Researcher: An exposed tyrosine sits on a helix of bacterial hypoxanthine phosphoribosyltransferase, at the site addressed by a 65-residue helical minibinder.

The target sequence is: MMKDDIEKVLVSEEEIQEKIKELAAQLTEEYQDRFPLAVGVLKGAMPFMADLLKRMDCYLEMDFMDVSSYGSALVSSGEVKILKDLDTSVEGRDILIIEDIIDSGLTLSYLVDLFRYRKANSIKIVTLLDKPAGRKSDIQADYVGFVVPDEFVVGYGLDYIEKYRNLPYIGVLKPEVYSK

The starting binder is: DERFNKELDSEEVKEYIAERGMSESEQLSLLRILQFAIRELGYLTKEQVKEYAEEYIAYIKEERQ

Computed backbone of the complex, before any changes:
Amino acid sequence: MMKDDIEKVLVSEEEIQEKIKELAAQLTEEYQDRFPLAVGVLKGAMPFMADLLKRMDCYLEMDFMDVSSYGSALVSSGEVKILKDLDTSVEGRDILIIEDIIDSGLTLSYLVDLFRYRKANSIKIVTLLDKPAGRKSDIQADYVGFVVPDEFVVGYGLDYIEKYRNLPYIGVLKPEVYSK
Amino acid sequence: DERFNKELDSEEVKEYIAERGMSESEQLSLLRILQFAIRELGYLTKEQVKEYAEEYIAYIKEERQ
């Protein structure tokens, strides 16, 4: 059972859904009549994006990016490899980037620069989780669901080696699962 | 012909960026923007580098206010 690997529930399914209603109401007001392009950063953002966007009562377009870090010592700037780029042009669009968690912020810093280069009209970030203890960039979300401690969190899109993404809550992974 | 080749000297680019009074993170962002442009266009002229830099500097001045 996946729950046997969880030390504690940090954010319950009910808490997540209530926060999403709050965020969706705020984002509906922000983006009314602007026709934003909502960009989910795969794979982790998928559950949050799905629940968030269906509660936003305004016209919007959705798209996705799938990215990975190069991990090269020659490119220590947090450069990412784009595995699946947008199908939609960002030029002139109001962009809402949707993330599951901001930890280092390096991926988001790169994507914001890319969207500026592509001449987006505006760029804002909504994240379900913010983990500022891990920050390695100046990036800051415009909308934050929950600020979380410096613990190994999984669930609701967040994974350990592709596992636990399908938990309906955010949990802290037991140390014996990842520290071997 | 005012074209730079793809091998725009990174030292020259870094010196140009450093003279603009930007933070380390802002300099990184400008460098990325130039790299995006080189990947798309194949090369940048000195004038194009100046244009991207001026556009970015104007942007960050707006953000600082």

How do they meet?

Modeller: That tyrosine is the target's Y117. Binder helix 2 lies against it and the neighbouring Y110, D113 and L114, while binder helix 3 reaches target R116. All structures and binding effects here are computed, with nothing measured in an assay. Each mutant is compared with the parent sequence, the best design up to that point.

Researcher: What does F36H do in binder helix 2?

Modeller: It ranks lower. F36 nestles among target Y110, D113, L114 and Y117, whereas the mutant cannot be placed reliably. Histidine is smaller and more polar, which probably suits this largely hydrophobic patch less well.

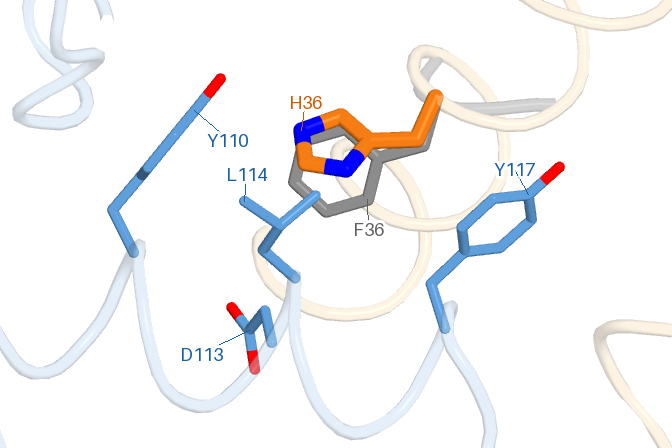
F36H overlaid on the parent pose, with the old side chain gray, the new one orange, and target Y110, D113, L114 and Y117 blue. Each close-up shows one of several predicted models, with close polar atoms joined by dashes; only those that persist from model to model count as bonds in the text.

Researcher: And R32Q/Y52I/Y59W, across helices 2 and 3?

Modeller: Predicted binding is weaker, and the pose is uncertain. In the parent, R32 forms a salt bridge with target D113, hydrogen-bonds to S77 and S109, and rests against Y110. Binder Y52 grazes target Y117, and Y59 hydrogen-bonds to target R116. Glutamine lacks the charge for that bridge, though any of the mutations could contribute.

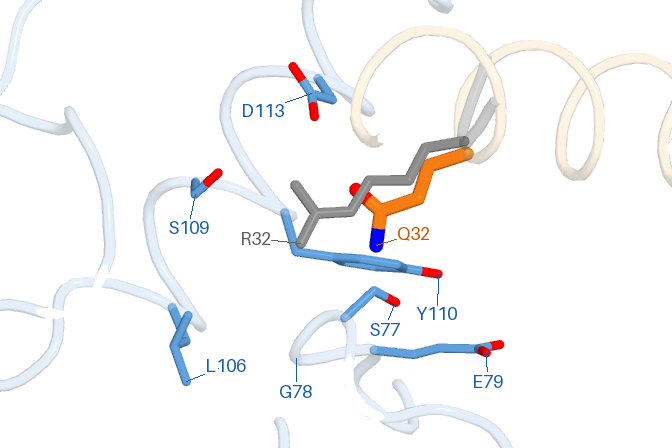
R32Q overlaid on the parent pose, near target S77, S109, Y110 and D113.

Researcher: How about R32P/E40R/E55R?

Modeller: It comes out behind in the prediction, with no dependable pose. Proline removes the arginine side chain and may distort helix 2. E40R replaces a hydrogen-bond partner of target Y117, while E55, on helix 3, has no steady contact to lose. Their effects cannot be separated.

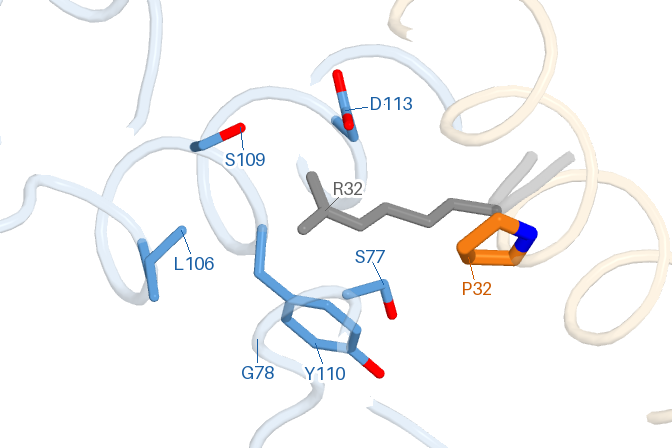
R32P superimposed on the parent pose, beside target S109, Y110 and D113.

Researcher: What happens with F36S/R39N/Y52W?

Modeller: This mutant ranks lower, and its placement is unclear. Serine gives up the F36 ring, asparagine cannot reproduce R39's salt bridge to target E79, and tryptophan adds bulk near target Y117. Each is a plausible cost.

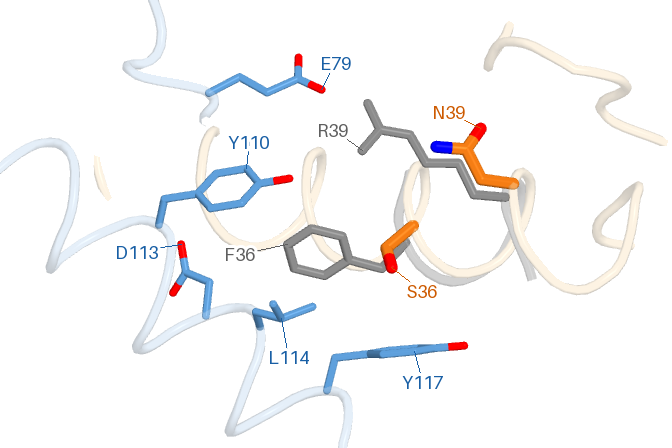
F36S and R39N on the parent pose, with target E79, Y110, L114 and Y117.

Researcher: And Y59R, in helix 3?

Modeller: It ranks far higher and becomes the parent sequence. Tyrosine hydrogen-bonds to target R116 and lies against it. Arginine keeps the packing and hydrogen-bonds to the backbone of target A120 instead, while binder E55 gains a salt bridge with target K119. These gains apparently outweigh placing a positive charge close to R116.

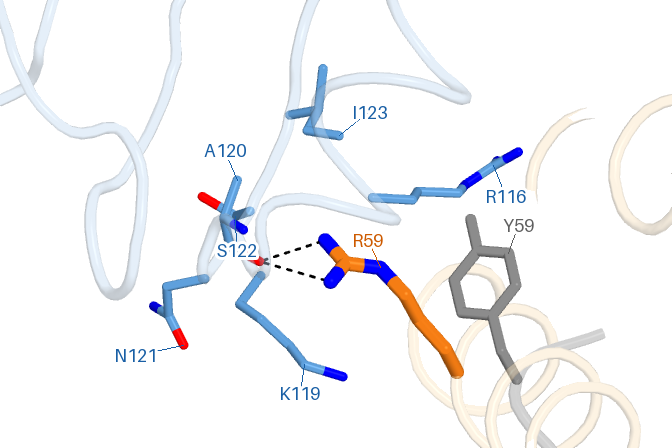
Y59R with target R116, K119, A120 and N121.

Researcher: What about E62R, further along that helix?

Modeller: The ranking is essentially unchanged, so the mutation is not kept. Neither side chain makes a lasting target contact, which may be why the charge reversal is tolerated.

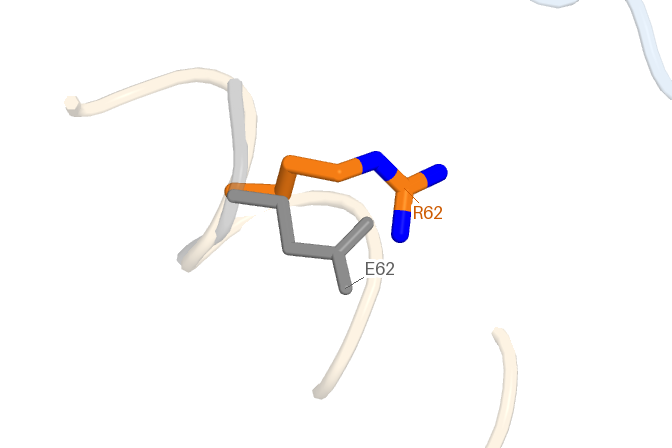
E62R, with no target residue close enough to draw.

Researcher: And its neighbour, E63W?

Modeller: Predicted binding is much weaker. E63 forms a salt bridge with target R116. Tryptophan leans on that arginine but cannot offset its charge, and binder R59 loses its contact with it. The glutamate probably helps the two arginines sit together.

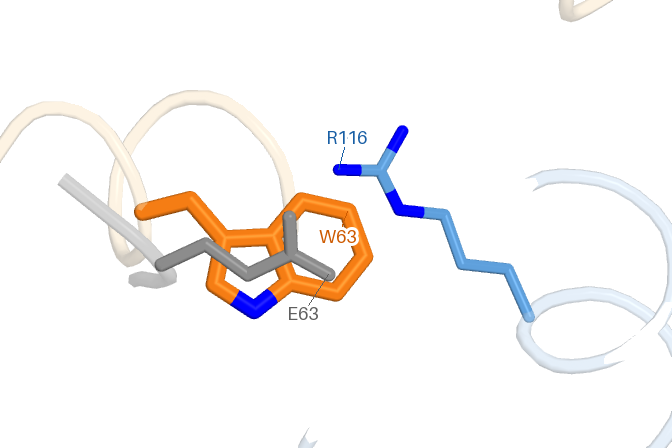
E63W beside target R116.

Researcher: What does I17A do in helix 1?

Modeller: It comes out ahead in the prediction and is carried forward. Neither isoleucine nor the smaller alanine steadily touches the target, so the contacts do not explain the gain.

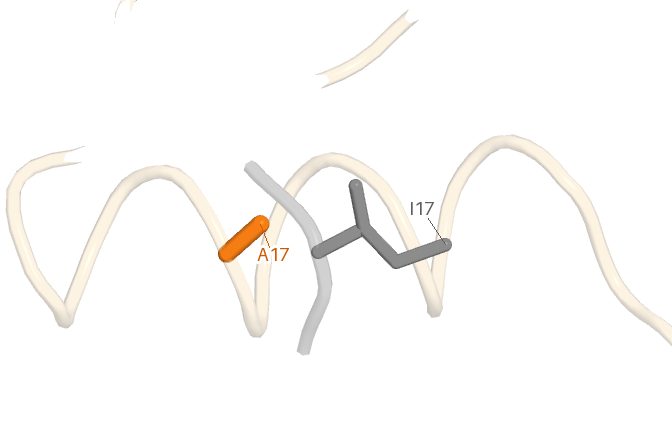
I17A, with no target residue within drawing range.

Researcher: How does R32L fare?

Modeller: It ranks far lower, with no trustworthy pose. Leucine offers hydrophobic bulk but cannot supply arginine's salt bridge to target D113 or its hydrogen bonds to S109. This single mutation suggests that those polar interactions help anchor helix 2.

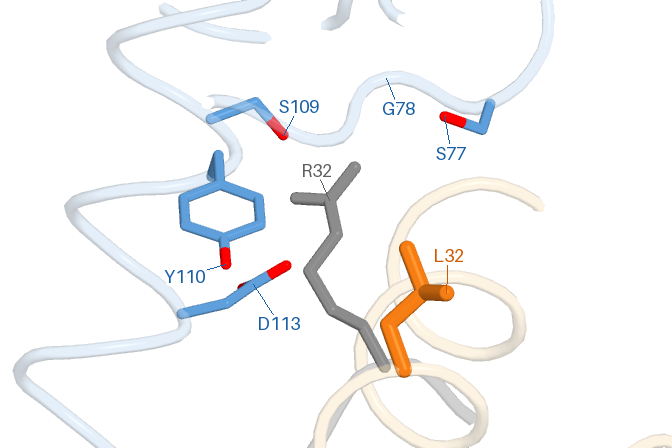
R32L laid onto the parent pose, near target S109, Y110 and D113.

Researcher: And I33Y/R59V/E63D?

Modeller: The mutant falls far behind in the prediction, and its arrangement is unresolved. Tyrosine may crowd the spot where I33 meets target Y117. Valine lacks the side-chain donor that R59 offers target A120, and aspartate keeps E63's charge with less reach toward target R116. No one mutation can be blamed.

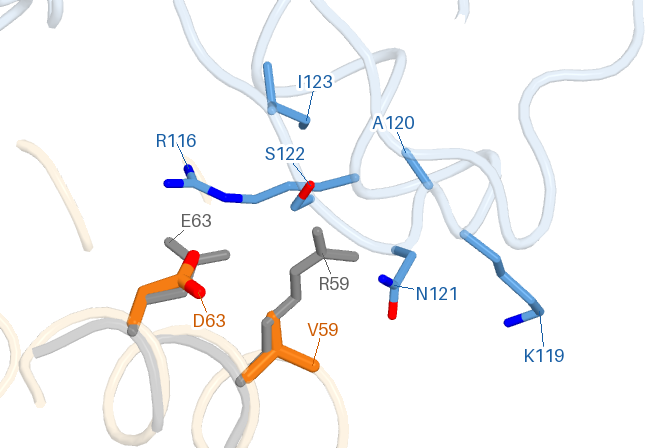
R59V and E63D on the parent pose, with target R116, K119 and A120.

Researcher: What about S29N/R59W/E63Y?

Modeller: Predicted binding is far weaker, and no reliable pose emerges. S29 hydrogen-bonds to target D113, a geometry the longer asparagine may not preserve. The aromatics replace both R59, which reaches the target's A120 backbone, and E63, which pairs with target R116. Bulk seems a poor substitute, though the causes are entangled.

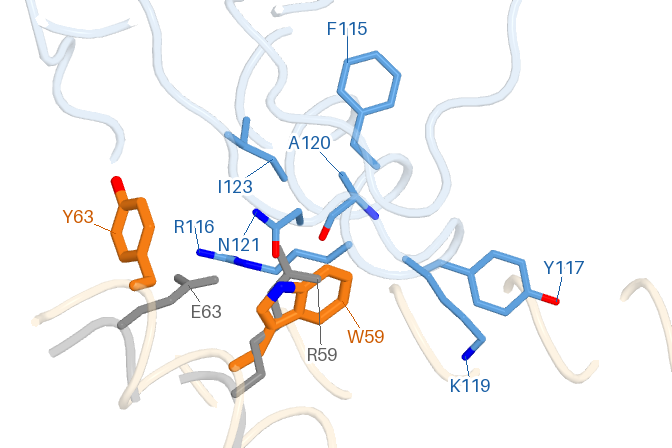
R59W and E63Y overlaid on the parent pose, near target R116, Y117 and A120.

Researcher: What comes of E40D/E47S/E62R?

Modeller: It ranks higher, and all three mutations enter the parent sequence. The shorter D40 keeps the hydrogen bond to target Y117 and now also presses against it. Binder positions 47 and 62, on helix 3, have no steady target contact before or after. The added packing may explain the gain, but E40D is not isolated.

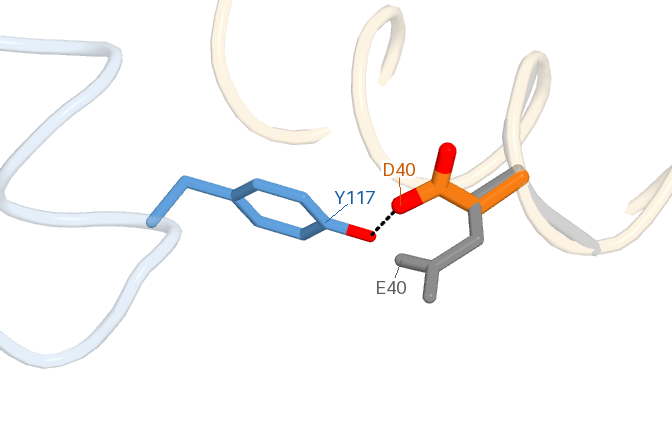
E40D beside target Y117.

Researcher: And I33V/A37L/E63R?

Modeller: This one ranks much lower and cannot be positioned with confidence. I33 and A37 both touch target Y117, so shrinking one and enlarging the other may spoil the fit. E63R would also turn attraction to target R116 into repulsion. Their separate shares are unknown.

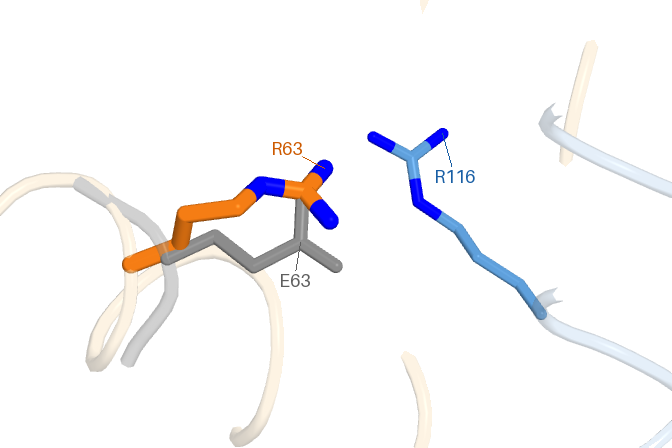
E63R superimposed on the parent pose, beside target R116.

Researcher: How about S25L/R32Y/E63W?

Modeller: It comes out far behind in the prediction, its pose in doubt. Leucine cannot make S25's hydrogen bond to target D138, and the aromatics forfeit the salt bridges to target D113 and R116. E63W is already costly alone, but the others may add to the loss.

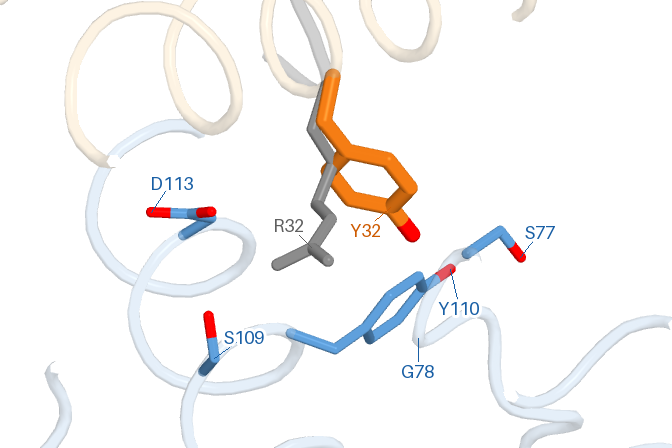
R32Y on the parent pose, with target S109, Y110 and D113.

Researcher: What does R32W do by itself?

Modeller: Predicted binding is much weaker. Tryptophan rests against target S109, Y110 and D113 and hydrogen-bonds to the G78 backbone, but the salt bridge and the hydrogen bonds to S109 disappear. The binder shifts: its R39 gains a hydrogen bond to target Y110, while S25 leaves target D138 and I33 leaves target Y117. The ring seems to fit only at the expense of other contacts.

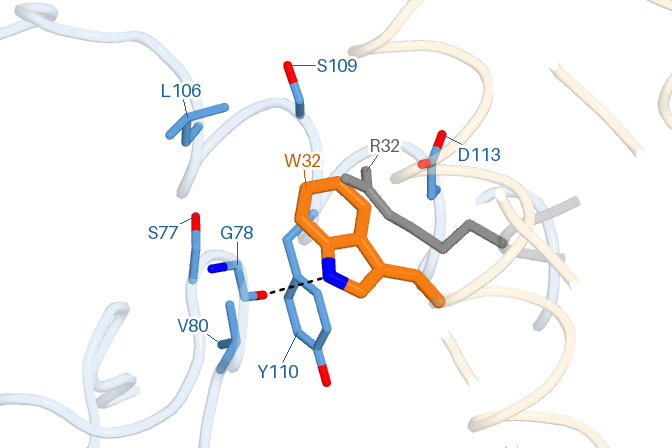
R32W among target G78, S109, Y110 and D113.

Researcher: And R59S?

Modeller: It ranks far lower. Arginine reaches target R116 and the A120 backbone, whereas serine holds no steady contact, and binder I60 also loses its packing against R116. Serine is probably too short to secure this end of helix 3.

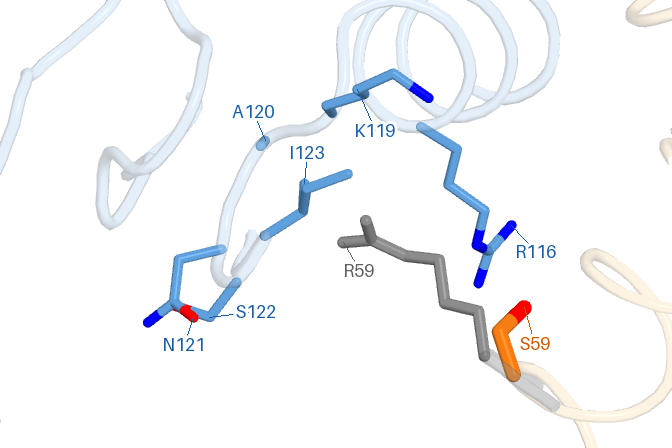
R59S with target R116, K119 and A120.

Researcher: Which design is best overall?

Modeller: The one carrying I17A/E40D/E47S/Y59R/E62R, which ranks far above the start and has a confidently predicted interface.

Its sequence is: DERFNKELDSEEVKEYAAERGMSESEQLSLLRILQFAIRDLGYLTKSQVKEYAEEYIARIKRERQ

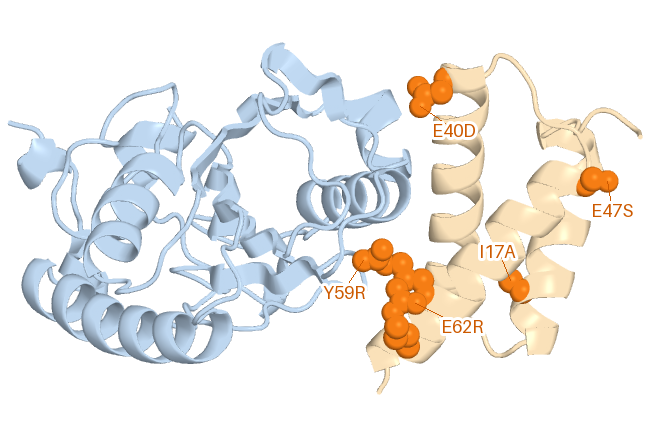
The final complex, with the target pale blue, the binder pale orange, and side chains that differ from the start as orange spheres.

Researcher: What does this target want from a binder?

Modeller: On binder helix 2, the predictions favor arginine at 32, to engage target D113 and S109, and phenylalanine at 36, to cover target Y110, L114 and Y117. Binder I33, A37, D40 and Y52 surround Y117, while S25, S29 and R39 supply polar partners for target D138, D113 and E79 respectively. Those supporting positions are less certain, since none is mutated alone.

On helix 3, they favor a long hydrogen-bond donor, arginine, at 59 for the target's A120 backbone, and glutamate at 63 for target R116, with E55 pairing with target K119. They disfavor a smaller, polar residue at 36, a short one at 59, and trading the salt bridges at 32 or 63 for hydrophobic bulk.